Fitting a nanobody to a CDGSH iron-sulfur protein

A surface that mixes greasy side chains, acidic groups and exposed backbone asks several things of a binder at once. Covering it pushes water away, which is favorable for nonpolar atoms but costly for polar ones left without a partner. That is the problem at this site on CDGSH iron-sulfur domain-containing protein 3, mitochondrial-like, from Eumetazoa. All structures and binding effects described here are computed, and none has been measured.

The target sequence: MTSLLVKAVRQSRAQLPVIRVVRGFCSPLVAAKAPMQVELKADKKYSWCSCGRSKKQPFCDGSHKGSGMSPHRFRLEEEIPEAFLCCCKQTSTPPFCDGTHATEKVQSAEIGKPL

The starting nanobody: EVQVVESGGGLVQPGGSLRLSCAASGFSSRYRILIIGWYRQAPGNQHERVAIIFANGYAEYPDSVKGRFTISRDNAKNTGYLQMNSLKSEDTAVYYCATLSIYSQDFATLYWGQGTQVTVSS

The predicted pose of the binder on its target:
Amino acid sequence: MTSLLVKAVRQSRAQLPVIRVVRGFCSPLVAAKAPMQVELKADKKYSWCSCGRSKKQPFCDGSHKGSGMSPHRFRLEEEIPEAFLCCCKQTSTPPFCDGTHATEKVQSAEIGKPL
Amino acid sequence: EVQVVESGGGLVQPGGSLRLSCAASGFSSRYRILIIGWYRQAPGNQHERVAIIFANGYAEYPDSVKGRFTISRDNAKNTGYLQMNSLKSEDTAVYYCATLSIYSQDFATLYWGQGTQVTVSS
């Protein structure tokens, strides 16, 4: 049993190789310490800023280019007159606030910086 | 089919308490309720949000009910609660529960209940 055969067997498990860690080049910046309340229309496409760099929070303005992050695109079947979109960029449920902004870690953070 | 149903309304004297429930059903395991909100409307008035609770349990209240109302949620039962204490006649309204739910990252849906009447009078 040669090491070549063992490597071949292990190489079928090695769909590894490229760990998709390129998305970790930059951490999202804390753009604000509270969500932004917005009206969301049905059948409109939105692009939520995931990187925290947009000057048009909570939405993308193209500032994510070069950050390794992409905006979160979404569309609704029905309007939401009063939606809470994350601006701390630490939510587990993008683009919607999950309350993470209220944690001590976010509240003590510096706006414009990663956590 | 997803349904949101309020219960627990009724007639109560000033200073009394009621607990409203908001039961959501018909969700598959891929749905997640992100936000539960309670709203009220008295005749001739606009809807007023009286409580909101986020997925991590953080809650907010307007000044008109802060300290008297408490929203909570039981994620295992897909149920939200509004504990209303020290009730006043001006709290008389139909109370509505709303849930913002997601199914995958591409879909979010707002579900409203039909409302439950709360009447505070002597």
């Amino acid at each position: 049993m040669t090491s070549l055969l063992v490597k071949a067997v292990r190489q079928s498990r090695a769909q590894l190789p490229v760990i998709r860690v390129v998305r970790g080049f930059c951490s999202p910046l804390v753009a604000a310490k509270a969500p932004m309340q917005v009206e969301l229309k049905a059948d409109k496409k939105y692009s939520w800023c995931s990187c925290g760099r947009s000057k048009k929070q909570p939405f993308c303005d193209g500032s994510h280019k070069g950050s390794g992050m992409s905006p979160h695109r979404f569309r609704l079947e029905e309007e939401i007159p009063e939606a809470f979109l994350c601006c701390c960029k630490q939510t587990s449920t993008p683009p919607f606030c999950d309350g993470t902004h209220a944690t001590e870690k976010v509240q003590s953070a510096e706006i414009g910086k990663p956590l | 089919e997803v349904q949101v149903v309020e219960s627990g309304g009724g007639l109560v004297q000033p200073g009394g308490s009621l607990r409203l429930s908001c039961a959501a059903s018909g969700f598959s395991s891929r749905y997640r309720i992100l936000i539960i909100g309670w709203y009220r409307q008295a005749p001739g008035n606009q809807h007023e949000r009286v409580a909101i609770i986020f997925a991590n349990g953080y809650a907010e209240y307007p000044d008109s009910v802060k300290g008297r109302f408490t929203i909570s949620r039981d994620n295992a039962k897909n149920t939200g609660y509004l504990q209303m204490n020290s009730l006043k006649s001006e709290d008389t309204a139909v109370y509505y529960c709303a849930t913002l739910s997601i199914y995958s990252q591409d879909f979010a849906t707002l579900y409203w209940g039909q409302g439950t009447q709360v009447t505070v009078s002597s």

Residues are numbered sequentially along each chain, not by an antibody scheme. Each mutant is made from, and compared with, the best design so far, called the incumbent.

What does F54R do in CDR2, the nanobody's second binding loop? Predicted affinity falls sharply, and the start remains the incumbent. F54 rests against the target's F84 and its C97, D98 and G99 loop. The arginine mutant cannot be placed reliably, so its contacts are unknown, but a flexible, charged chain is plausibly a poor substitute for a flat, nonpolar ring.

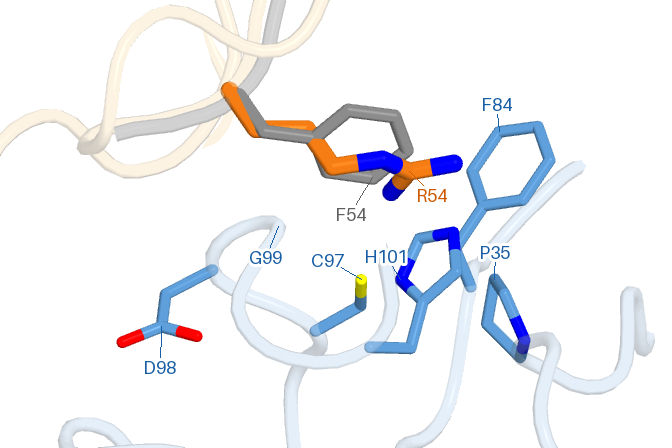
F54R laid onto the earlier design's pose, with the old side chain gray, the new one orange and target residues, including F84, C97, D98 and G99, blue. In every panel, a dashed line is a polar contact in that particular model; the discussion ignores those that don't recur across predictions.

How does T109R fare in CDR3? It ranks higher and becomes the incumbent. Threonine has no lasting contact with the target, whereas arginine forms a salt bridge with the target's E78. Its length and positive charge probably let it use an acidic loop residue that threonine leaves unpaired.

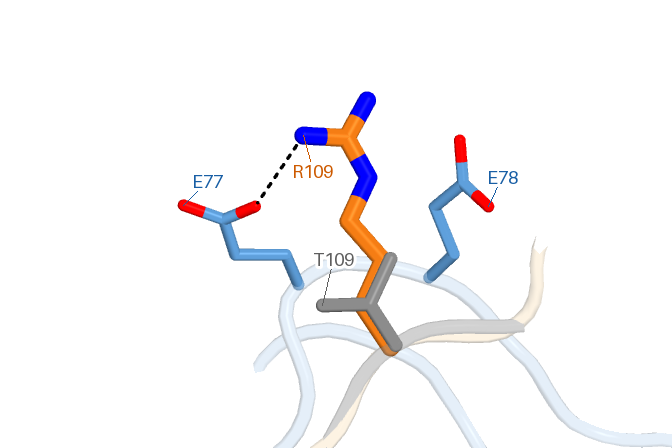
T109R beside target residues E77 and E78.

What follows from A108Y, next door? Predicted affinity is about unchanged, so alanine stays. A108 touches the target's F96. Tyrosine keeps that contact, reaches target L76 and P95, and hydrogen-bonds to the backbone of P94. Meanwhile, the binder's L100 leaves target I80 and its I102 leaves target F96, so gains and losses may cancel.

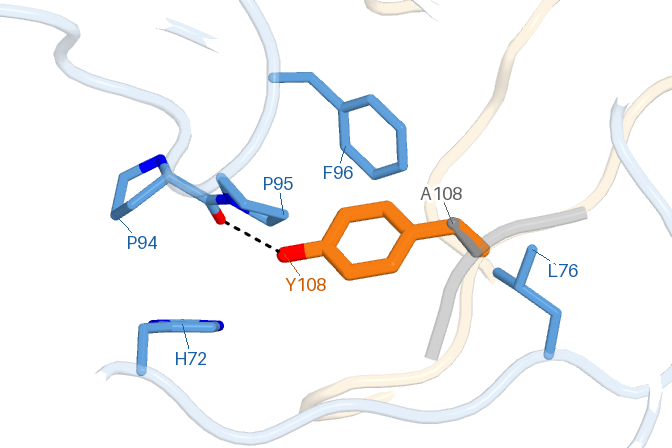
A108Y with target residues L76, P94, P95 and F96.

Does I52L, in CDR2, make a difference? The mutant ranks about level and is not kept. Both isomers lie against the target's F84, suggesting that this hydrophobic contact tolerates a shift in side-chain branching.

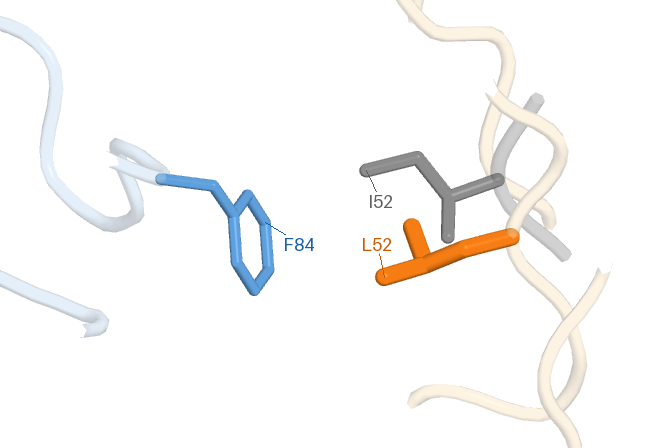
I52L next to the target's F84.

What about Q105H in CDR3? The predicted effect is neutral, and the incumbent stands. Glutamine only grazes the target's H72, and histidine finds no consistent partner, so there seems to be little to lose.

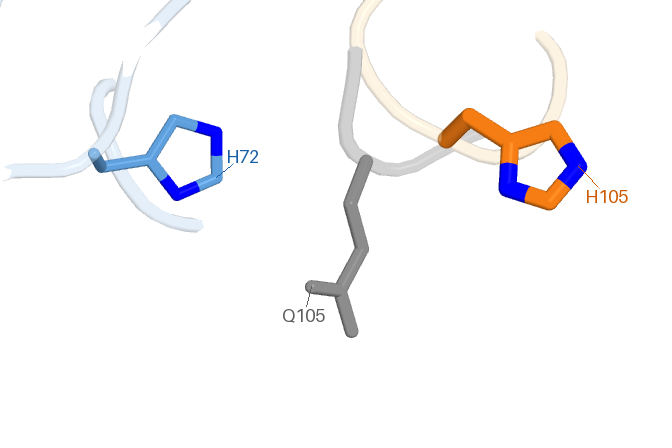
Q105H near the target's H72.

Where does the CDR2 mutation Y58L land? It ranks lower and is dropped. Tyrosine covers H101 and A102 in a target helix, while leucine reaches only A102. The binder's A55, L100 and I102 also lose touch with target D98, I80 and F96, respectively. The broad ring probably spans this helix better than a shorter, branched chain.

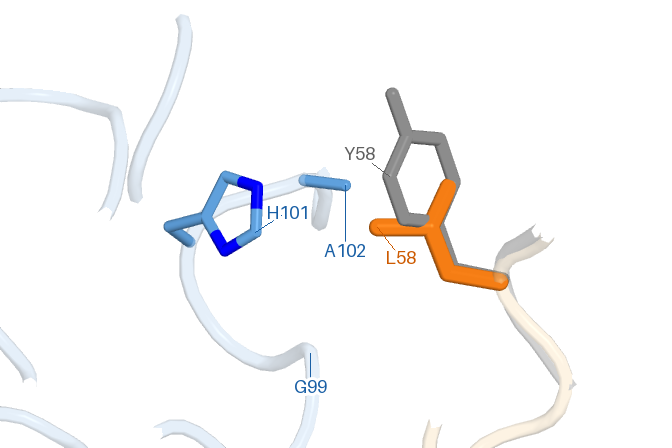
Y58L with target residues G99, H101 and A102, the old binder laid onto the new pose.

What happens with L100D in CDR3? This mutant is expected to be a weaker binder, so leucine stays. L100 nestles against the target's I80 and F96, but aspartate merely brushes I80. The binder's Q105 settles against target H72, which apparently cannot make up for placing a charge on a greasy patch.

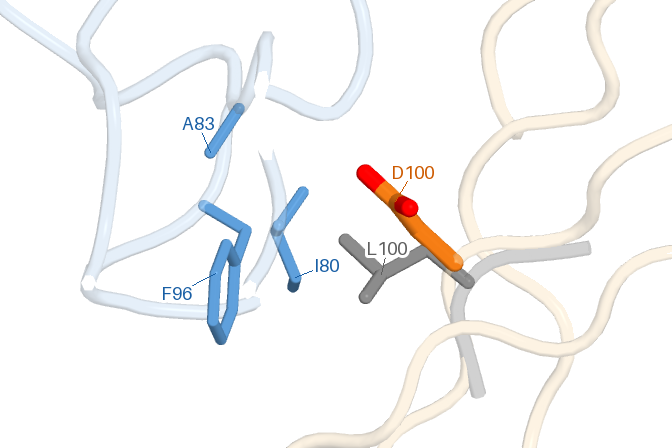
L100D among target residues I80, A83 and F96.

And S101L, one position along? Predicted affinity rises, and the mutation joins T109R in the incumbent. Neither serine nor leucine holds a contact with the target. Elsewhere, the binder's Q105 gains contact with target H72, while its L100 loses I80 and its I102 loses F96. These shifts do not explain the gain, though an effect on the shape of CDR3 is possible.

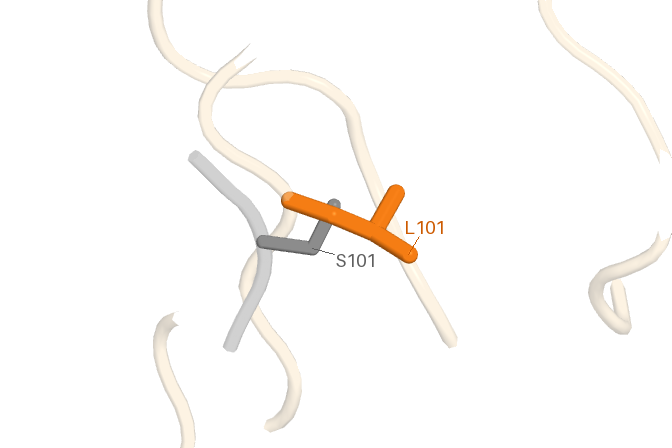
S101L, with no target residue close enough to draw.

What comes of combining I35T in CDR1 with Y103R in CDR3? The predicted effect is positive, and both are carried forward. I35 leans on the target's F84, whereas threonine only skims target C97. Neither tyrosine nor arginine at binder position 103 engages the target steadily. The contacts offer no clear explanation, and because the mutations arrive together, neither can take the credit.

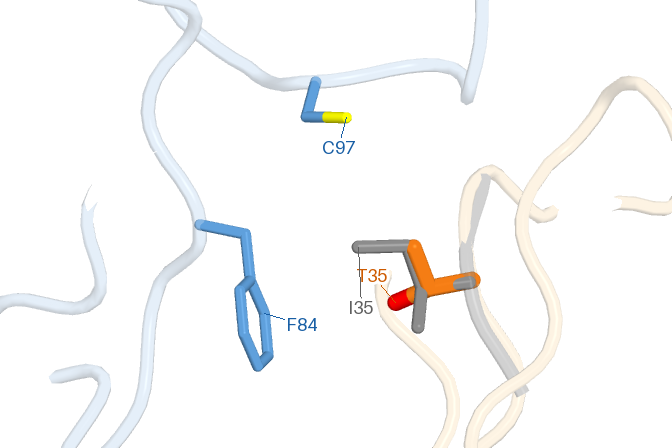
I35T with target residues F84 and C97.

How does Y58Q compare, back in CDR2? Predicted affinity falls, and tyrosine is retained. Like leucine, glutamine touches the target's A102 but gives up H101, although the binder's E60 now hydrogen-bonds to that histidine. With both a nonpolar and a polar replacement ranking lower, the aromatic ring looks like the useful feature.

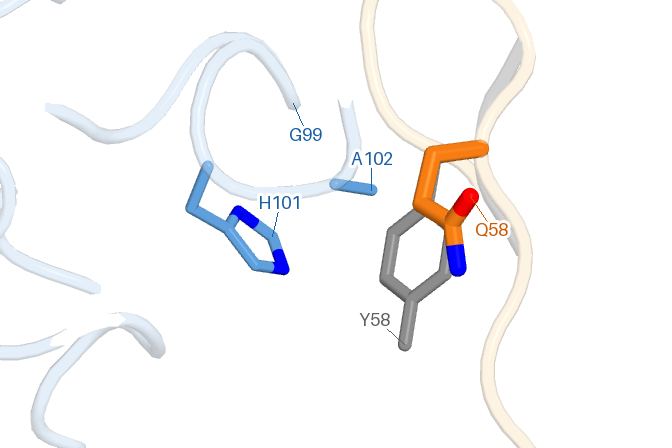
Y58Q beside target residues G99, H101 and A102.

What if Q105G removes a CDR3 side chain altogether? The ranking hardly moves, and the incumbent is unchanged. Glutamine by now rests on the target's H72, while glycine makes only glancing contact, which suggests that this interaction contributes little.

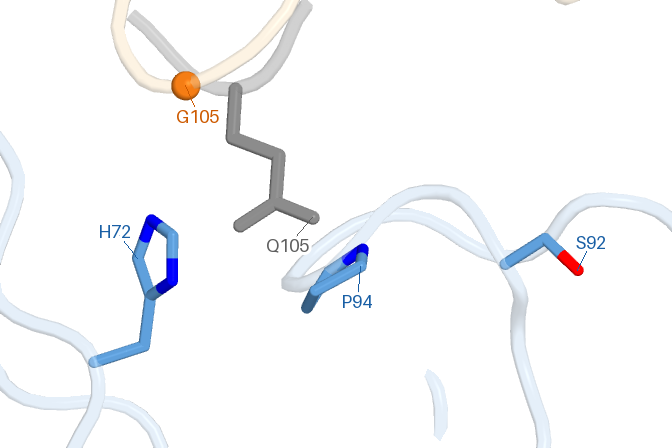
Q105G with target residues H72, S92 and P94.

How does CDR3 respond to L100Y? The mutant ranks far lower and is set aside. The incumbent's leucine touches the target's F96. Tyrosine touches both F96 and I80, while the binder's Q105 comes off target H72. Those contacts alone do not account for so large a drop. Taken with L100D, the result suggests a spot suited to a medium-sized, wholly nonpolar side chain.

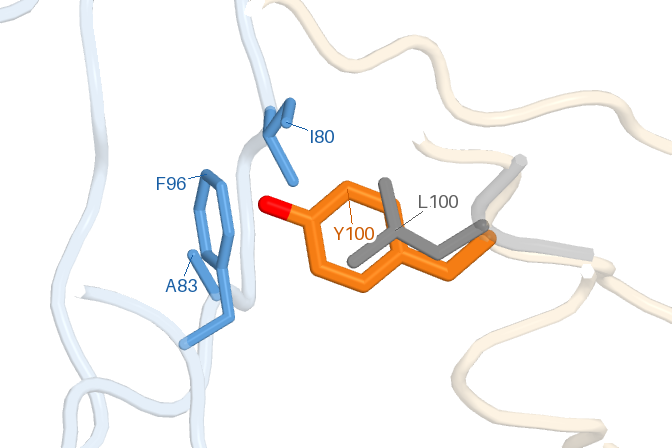
L100Y among target residues I80, A83 and F96.

Does Q105L, in the same loop, shift the prediction? Expected affinity stays about where it is, and glutamine remains. Leucine preserves the contact with the target's H72, adds a backbone hydrogen bond to it and reaches target P94. Extra contacts need not mean a better design.

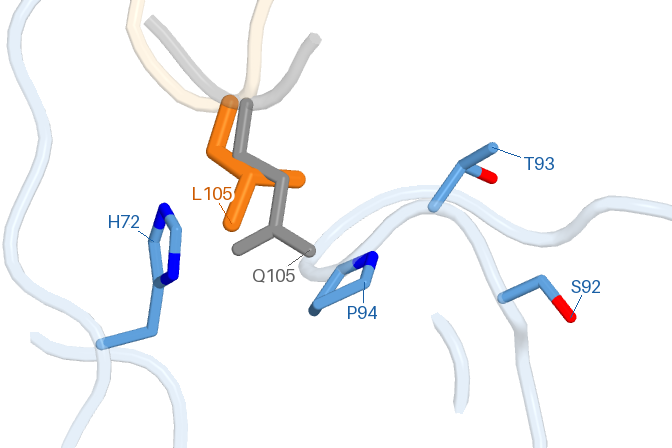
Q105L near target residues H72, S92, T93 and P94.

What is the effect of L34W in CDR1? The mutant is expected to be a much weaker binder and is not adopted. Leucine fits against T93, F96 and D98 in a target loop. Tryptophan retains T93 and D98 and adds a hydrogen bond to T93, but loses F96, which the binder's I102 now touches. The bulky ring system may be unable to follow the loop's contour as leucine does.

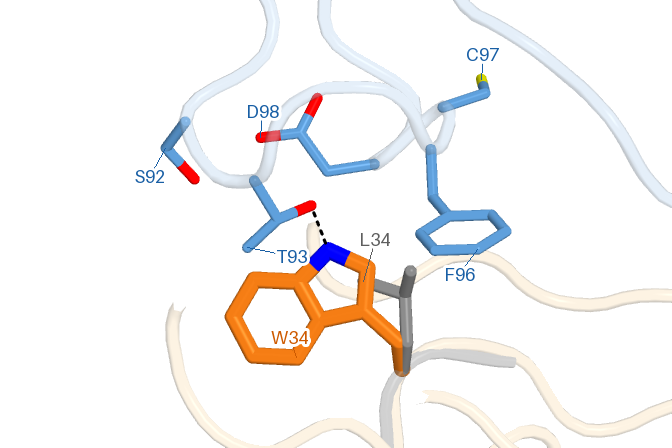
L34W with target residues T93, F96 and D98.

How does Q105P play out in CDR3? It ranks roughly even with the incumbent, which stays. Proline reduces glutamine's contact with the target's H72 to a light touch. With histidine, glycine, leucine and proline all tolerated, this position appears largely indifferent to its side chain.

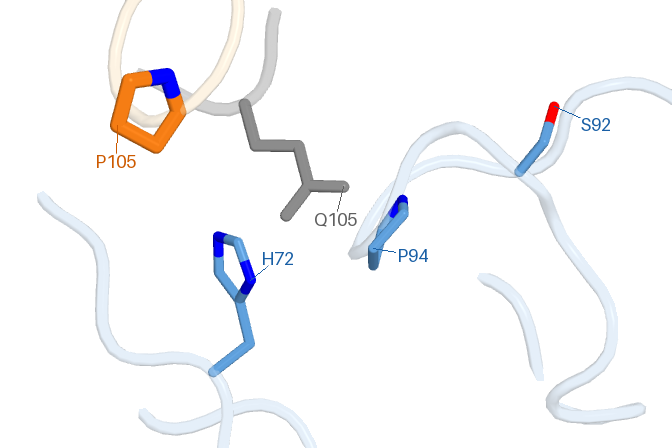
Q105P beside target residues H72, S92 and P94.

What does F54K do in CDR2? The predicted effect is strongly negative, so phenylalanine stays. Lysine still lies along the target's C97, D98 and G99 but loses F84, and the backbone hydrogen bond between the binder's N56 and target D98 disappears. Together with F54R, this suggests that the uncharged ring both covers F84 and helps seat CDR2 against the target loop.

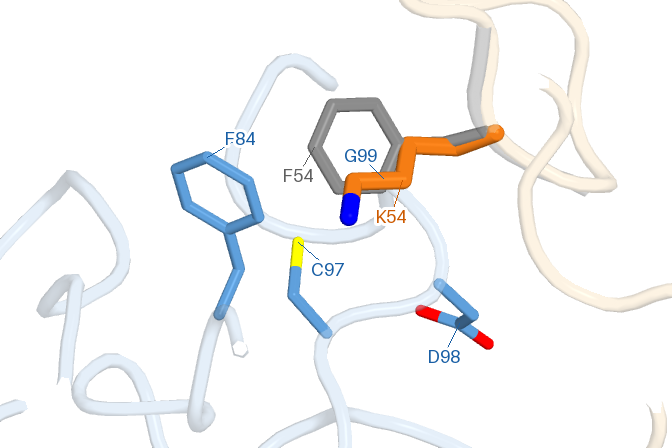
F54K with target residues F84, C97, D98 and G99.

The best design overall carries I35T, S101L, Y103R and T109R, and it ranks far higher than the start, with a confidently predicted interface.

Its sequence: EVQVVESGGGLVQPGGSLRLSCAASGFSSRYRILTIGWYRQAPGNQHERVAIIFANGYAEYPDSVKGRFTISRDNAKNTGYLQMNSLKSEDTAVYYCATLLIRSQDFARLYWGQGTQVTVSS

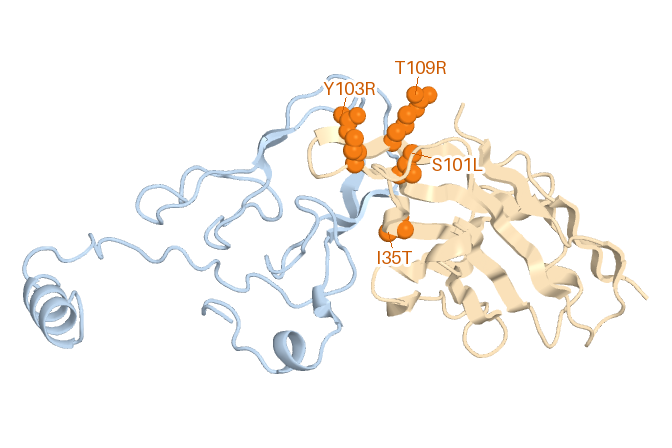
The whole final complex, with the target pale blue, the binder pale orange and side chains that differ from the start as orange spheres.

For this target, the predictions favor a close nonpolar fit around its F84 and F96. On the binder, that means phenylalanine at 54, leucine at 34 and 100, and either isoleucine or leucine at 52, with tyrosine at 58 covering the target's H101 and A102. Polar pairings complete the modelled interface. Arginine at 109 is favored opposite target E78. The binder's A55 and N56 pair backbone to backbone with target D98, and its framework residues Y39 and R49 engage target E82, though no mutant tests these positions.

The predictions also favor leucine at binder position 101 and the combination of T35 and R103, for reasons the contacts leave open, while position 105 accepts every residue tried. They argue against a positive charge at 54, a charge or a large polar ring at 100, tryptophan's bulk at 34, and giving up the ring at 58.